# Fitting a minibinder to a LysR-type helix-turn-helix protein

This site asks a binder to handle several kinds of chemistry at once. Exposed hydrophobic side chains lie among small polar residues on the helices, and beside them runs a loop rich in arginine. The target is an HTH LysR-type domain-containing protein from Actinomycetes, and the binder is a 71-residue minibinder. Every structure and every change in binding described here is computed, not measured.

Target sequence: MTLNFAQLRAFLAVVDEGGFGAAADALGITQSAVSHAVASLERSLGHAVLSRRGRSTPTSFGQELLVHARAAVTASAAITDLAERRPRRAARSGSPRRPSARDCCRTC

Starting binder: PHLDLYGPGYEESFKNLKKDYPKLYKYVAKEYGIDKNLGEYESEDDITALIMYRLMAMPPEEAKKLVKKYA

Computed backbone of the complex, before any changes:
């Protein structure tokens, strides 16, 4: 069983935005990609996350999943933020590697 | 036309589902109660997204049978 943060984001967006089209707009992906992500999530977990009938109402399992999905997405964003706070070696130095004498990169 | 639910062609399948598989579209809409709330959806694409989601979420052998039956 392998979870995907994109799948969790798609599920959250469907519930939070109230539909597949609105979720697609919020995520900047296609509606078919939202459908694929939520379906893949359900198959990976072995439980339905949206009710069999209706538009985007979570099941009992889906309601419980929302708490964990939000935590997981938040943690994923925190990892990304940590990486962005650590400048890459080239961007951090402001001076190029050994060729700084010739390349004269004033704004590198 | 080929209906690709799980491979890279699912985007094209989404665009053509209603046109190329009208009986399957109608069957899934009825089976999942989507047809009872058609006026509550923002667009036809929202309806299609729900139908595709249901096809993608069901066991692959069941989806395959339905595609053959209603193709």

Each round alters the best design so far and is judged against it. Swaps are always in the binder.

## Round 1: F14I

F14, on the binder's first helix, rests against target Q31 and S32. Set against the starting design, F14I is predicted to bind far more weakly. No reliable pose emerges, perhaps because a branched isoleucine cannot cover that surface as a flat ring does.

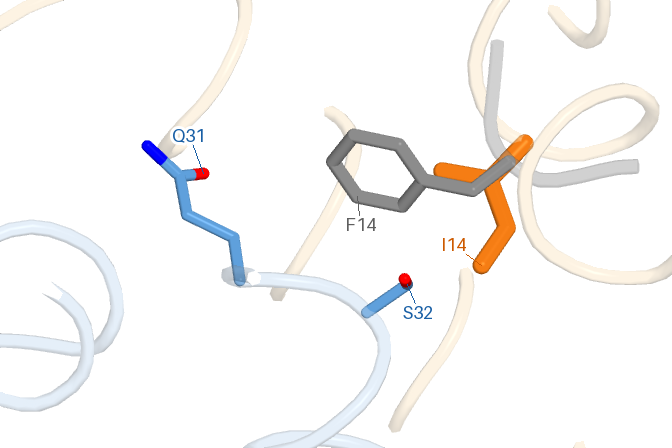
F14I beside target Q31 and S32, with the old side chain gray, the new one orange and target residues blue. The close-ups each come from a single predicted structure, whose polar contacts are dashed; the description keeps to bonds found in a majority of the models.

## Round 2: Y53R

Y53, on the binder's fourth helix, touches target F20, S35, V38, A39, E42 and L50, and hydrogen-bonds to that glutamate. The Y53R change seems to hurt modelled binding badly. The binder no longer docks convincingly. Arginine could in principle pair with the glutamate, but it probably suits the hydrophobic surroundings poorly.

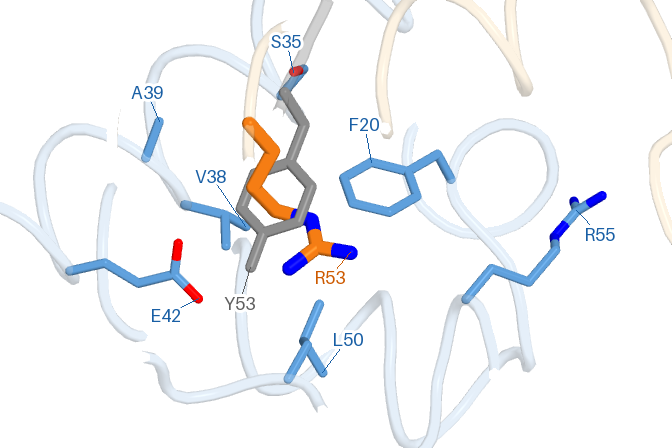
Y53R with target F20, S35, V38, A39, E42 and L50.

## Round 3: D46W

Binder D46, also on helix 4, hydrogen-bonds to the backbone of target G21 and, through its own backbone, to target Q31. With D46W, the prediction is a large step back. There is no dependable pose, and I suspect the indole is too bulky and cannot replace the carboxylate as an acceptor.

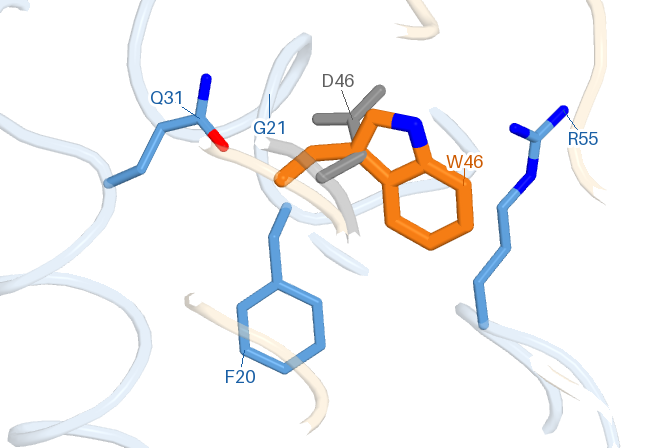
D46W near target F20, G21, Q31 and R55.

## Round 4: L50M

Binder L50 lies against target F20, a turn further along helix 4. In the calculations, L50M strengthens binding. Methionine keeps F20 and also reaches target R55, so a longer, more flexible nonpolar chain seems to fit better. M50 is carried forward.

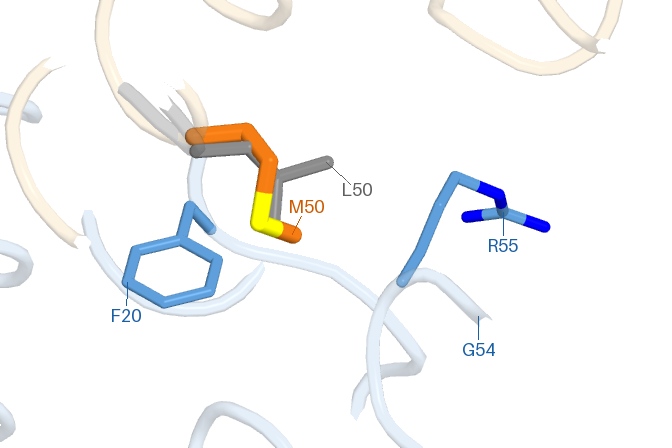
L50M with target F20, G54 and R55.

## Round 5: E11R and A49V

Binder E11, on helix 1, hydrogen-bonds to target T30 and S32. Binder A49, on helix 4, sits against target F20 and Q31, with a backbone hydrogen bond to S35. The model estimates that E11R with A49V greatly diminishes binding. No trustworthy pose remains. Either the charge reversal or the added bulk could be responsible.

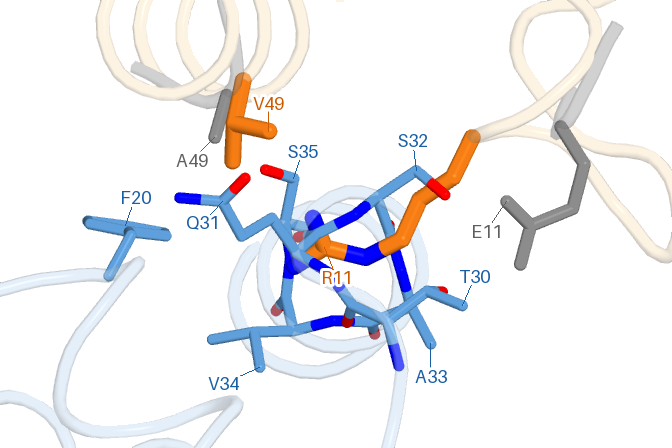
E11R and A49V, laid onto the earlier design's pose, near target F20, T30, Q31, S32 and S35.

## Round 6: M50Q

Binder M50 contacts target F20 and R55. Against the best design so far, M50Q comes out much weaker in the prediction. Glutamine still meets F20 but loses R55. Since it is about as long as methionine, its polar amide is the likely problem beside the phenyl ring.

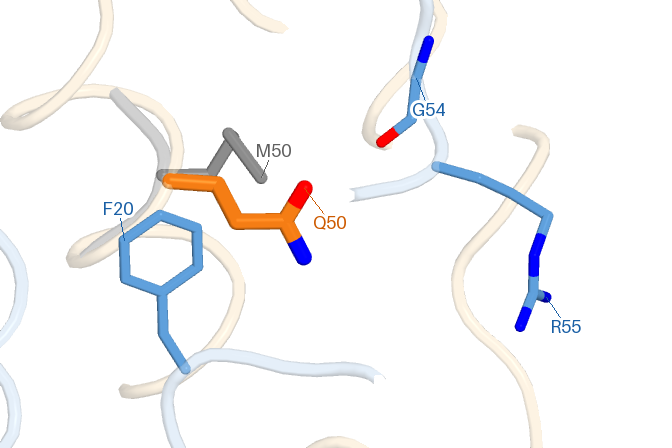
M50Q beside target F20, G54 and R55.

## Round 7: A57R

Binder A57, late in helix 4, touches target A39. The A57R change appears to do serious harm to computed binding. Yet arginine forms a salt bridge with target E42 and a hydrogen bond to the backbone of target L50, while binder R54 gains one to the backbone of target G54. These gains do not explain the result; the cost of confining a large charged group may outweigh them.

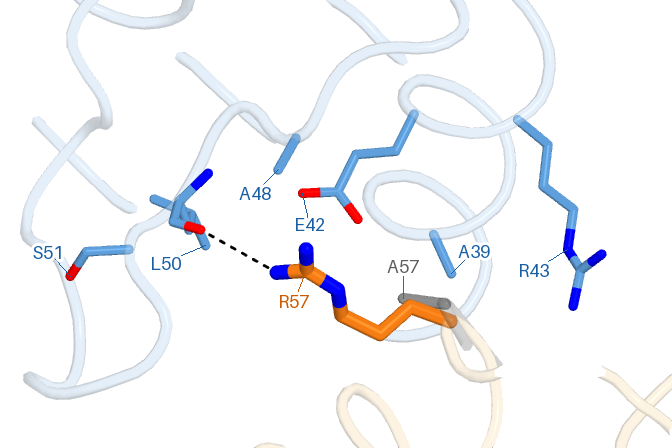
A57R with target A39, E42, R43 and L50.

## Round 8: E11L and R54K

Binder E11 bonds to target T30 and S32. Binder R54, on helix 4, lies along target R52 and hydrogen-bonds to the backbone of S51 and R52. For E11L with R54K, the forecast is a steep regression. The pose becomes unreliable. Leucine has no polar side-chain atoms and lysine lacks arginine's spread of donors, but we cannot tell which matters.

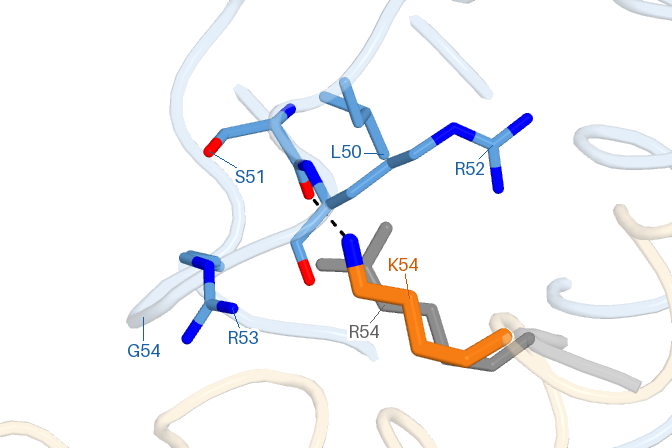
R54K beside the target loop from L50 to G54.

## Round 9: D46E

In the best design so far, binder D46 hydrogen-bonds to the backbone of target G21. Computationally, D46E tightens binding. Glutamate bonds to the backbone of both target F20 and G21, forms a salt bridge with target R55, and makes a backbone hydrogen bond to target Q31. Binder E42 also pairs with R55, though binder F14 slips off Q31. The extra methylene probably lets one carboxylate reach both backbone and arginine. E46 is kept.

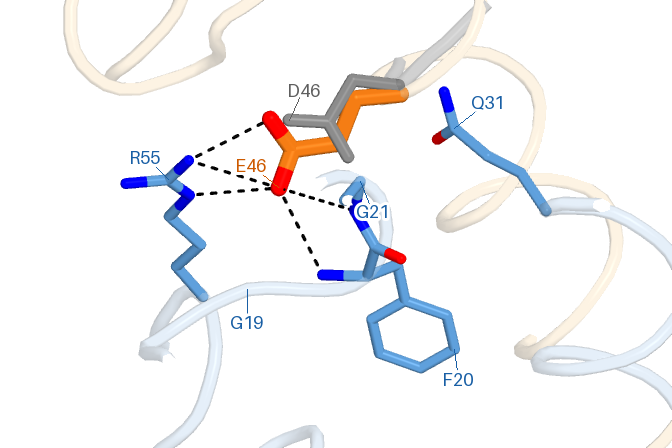
D46E with target F20, G21, Q31 and R55.

## Round 10: E11D

Binder E11 touches target T30 and hydrogen-bonds to both it and S32. The model estimates that E11D reduces binding. Aspartate holds only S32, apparently too short for T30. Binder F14 regains target Q31, but binder Y10 loses target A33 and binder E46 loses its bond to target G21. E11 stays.

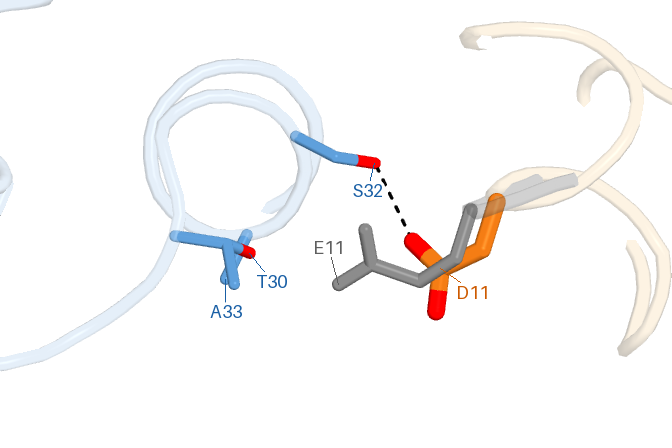
E11D near target T30, S32 and A33.

## Round 11: E11D and M56A

Here E11D, at the contact with target T30 and S32, is paired with M56A on helix 4. Binder M56 leans on target S35 and H36, with a backbone hydrogen bond to R43. Compared with the best design so far, the pair is predicted to bind more strongly.

D11 again holds only S32, and A56 keeps just the backbone bond. Binder Y10 shifts from target S32 and A33 onto S35 and hydrogen-bonds to it. Binder F14 regains target Q31, while binder E42 loses target R55. Since E11D alone was unfavorable, the credit points to M56A, at least alongside D11. Removing the methionine plausibly makes room for the tyrosine. Both swaps go forward.

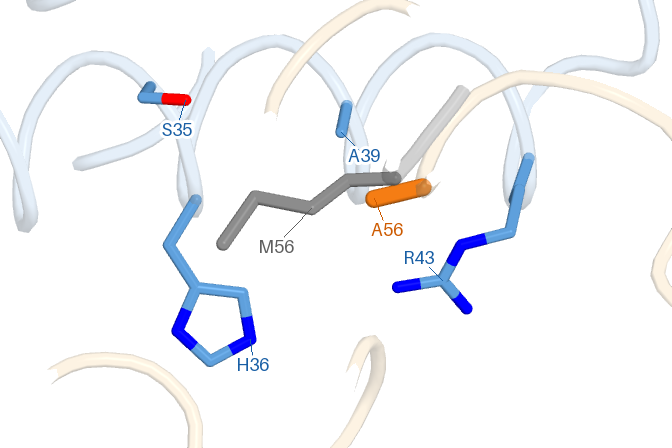
M56A with target S35, H36, A39 and R43.

## Round 12: A57T

Binder A57 still rests on target A39. The A57T change seems to make little difference to predicted binding. Threonine keeps A39 and adds target E42, and binder S43 gains a hydrogen bond to target Q31. There appears to be room for modest growth but no reward, so alanine stays.

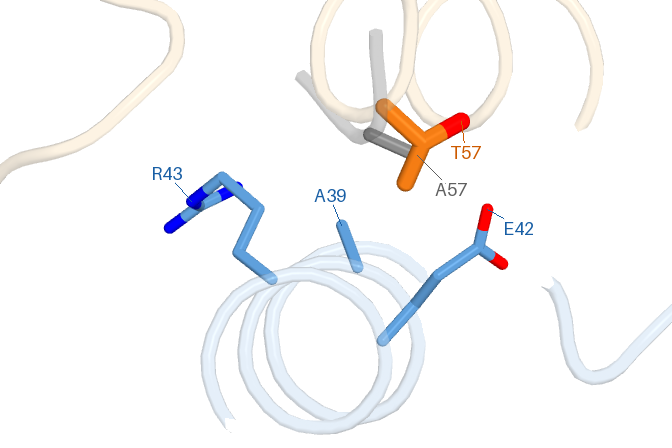
A57T beside target A39, E42 and R43.

## Round 13: Y53L

Binder Y53 spans target F20, S35, V38, A39, E42 and L50, hydrogen-bonding to E42 and, by its backbone, to S35. With Y53L, computed binding falls far behind the best design so far. Leucine keeps F20, V38, A39 and the backbone bond, but reaches neither E42 nor L50. Binder R54 leaves target R52 and pairs with target E42 instead. Hydrophobicity alone seems insufficient without the ring's reach or its hydroxyl.

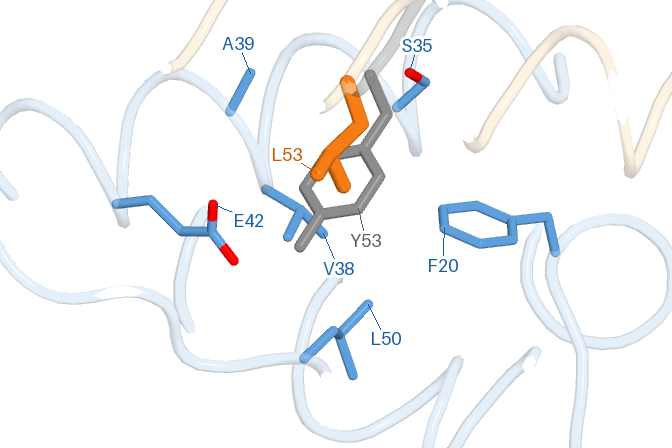
Y53L with target F20, S35, V38, A39, E42 and L50.

## Round 14: E40D and Y53R

Binder E40, on helix 3, makes a backbone hydrogen bond to target R55, and binder Y53 covers the patch between target F20 and E42. In the calculations, E40D with Y53R weakens binding drastically. No credible pose is found. Y53R did the same alone in round 2, so this says little about E40D.

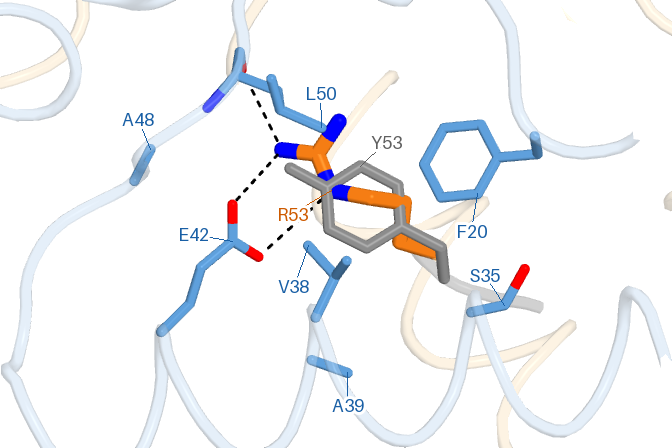
Y53R among target F20, S35, V38, A39, E42 and L50.

## Round 15: E46Q

The side chain of binder E46 bonds to the backbone of target F20 and pairs with target R55. The model estimates that E46Q sharply lowers binding. Glutamine loses both interactions, retaining only the backbone bond to target Q31. Binder Y41 also leaves R55, and a renewed salt bridge from binder E42 does not compensate. With the shape nearly unchanged, the missing negative charge is the likely cause.

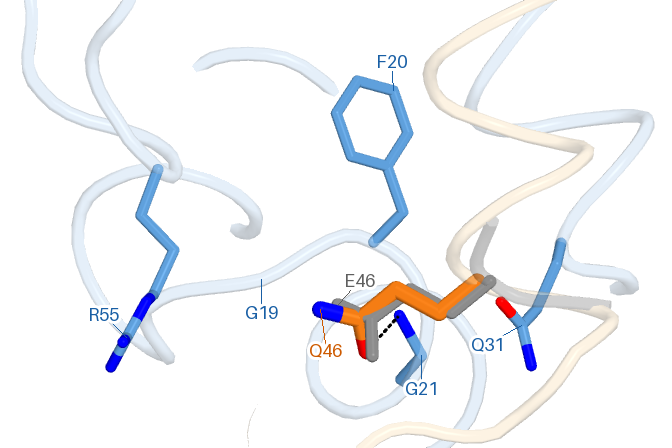
E46Q near target F20, G21, Q31 and R55.

## Round 16: A49T

Binder A49 nestles against target F20 and Q31, its backbone bonded to target S35. Relative to the best design so far, A49T is expected to bind far more weakly. Threonine adds a hydrogen bond to Q31, but binder positions 49 and 53 both lose their backbone bonds to S35, and binder Y10 stops packing there. The branched side chain may be wedging the helices apart, which could also apply to valine in round 5.

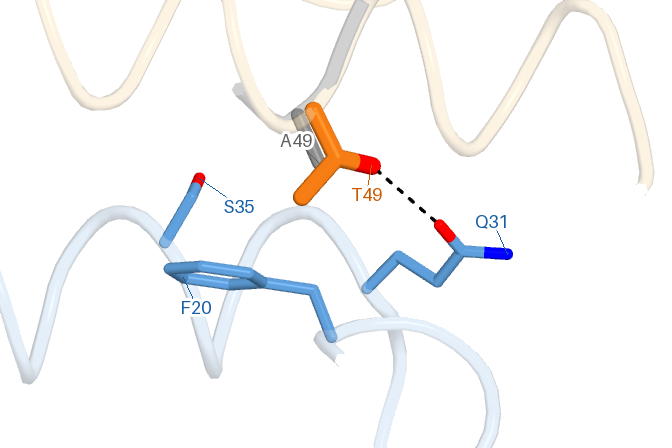
A49T with target F20, Q31 and S35.

## Round 17: Y53K

Binder Y53 lies across target F20, V38, A39 and L50 and bonds to target E42 and S35. The Y53K change looks very damaging to predicted binding. As with arginine, no secure pose results, suggesting that a flexible cation cannot stand in for the ring.

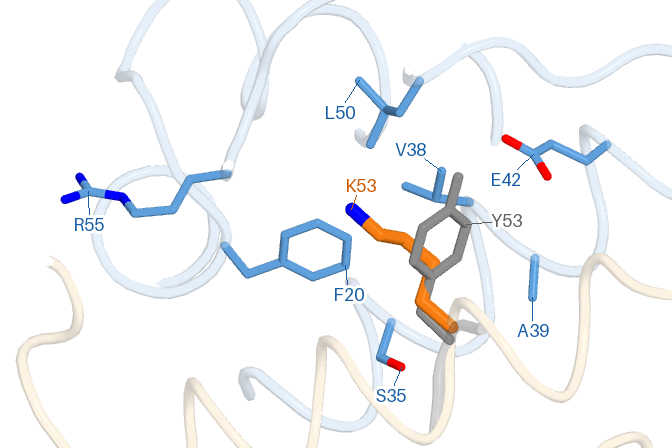
Y53K, laid onto the earlier design's pose, near target F20, V38, A39, E42 and L50.

## Round 18: Y10F and A57I

Binder Y10, on helix 1, touches and hydrogen-bonds to target S35 and H36, while binder A57 meets target A39. For Y10F with A57I, the prediction is a step back. Phenylalanine lies on target S32, S35 and H36 but makes neither hydrogen bond. Isoleucine adds target E42, against which binder Y53 no longer packs. The lost hydroxyl, crowding by isoleucine, or both may be responsible.

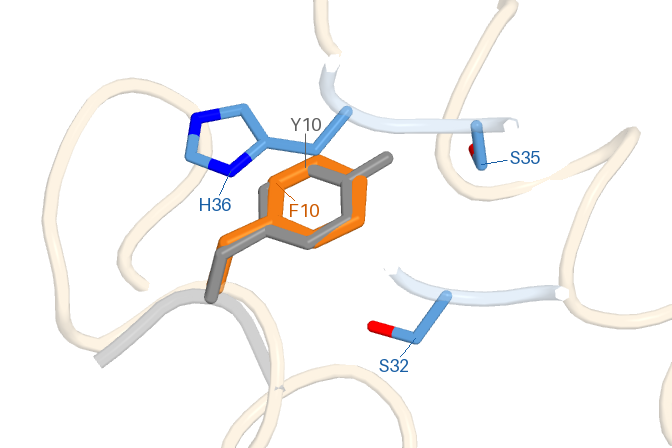
Y10F beside target S32, S35 and H36.

## The best design

The best design overall comes from round 11 and carries E11D, D46E, L50M and M56A. It is predicted to bind far better than the start, with a confidently modelled interface.

Final binder: PHLDLYGPGYDESFKNLKKDYPKLYKYVAKEYGIDKNLGEYESEDEITAMIMYRLAAMPPEEAKKLVKKYA

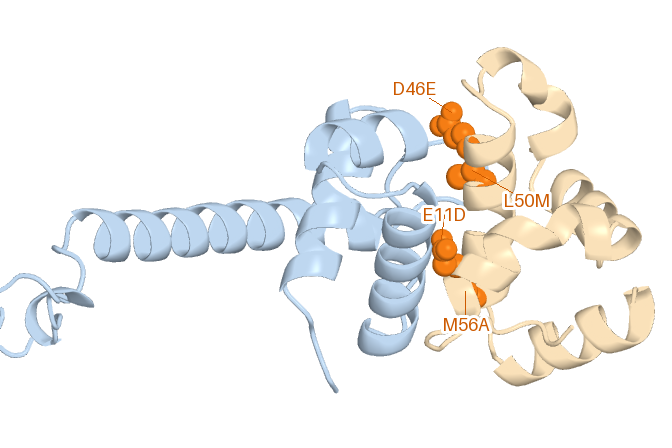
The whole final complex, with the target pale blue, the binder pale orange and side chains that differ from the start as orange spheres.

## What this target wants

The predictions favor an interface built on the binder's fourth helix. Position 53 wants tyrosine, covering the hydrophobic patch around target F20 and V38 and bonding to target E42. Position 46 wants an acid, preferably glutamate, which reaches both the F20 backbone and target R55. Position 50 wants a nonpolar chain against F20, with methionine the best tried. Alanine is favored at 49 and, alongside D11, at 56. Position 57 accepts alanine or threonine.

On helix 1, the models favor phenylalanine at 14 against target Q31 and S32. They also retain tyrosine at 10, an acid at 11 and, facing the target's loop, arginine at 54, although the swaps that removed those features all came in pairs.

The calculations argue against leucine or a cation at 53, tryptophan or glutamine at 46, glutamine at 50, threonine at 49, arginine at 57 and isoleucine at 14. Here, a new hydrogen bond or salt bridge is no guarantee of better predicted binding if the side chain that makes it fits poorly.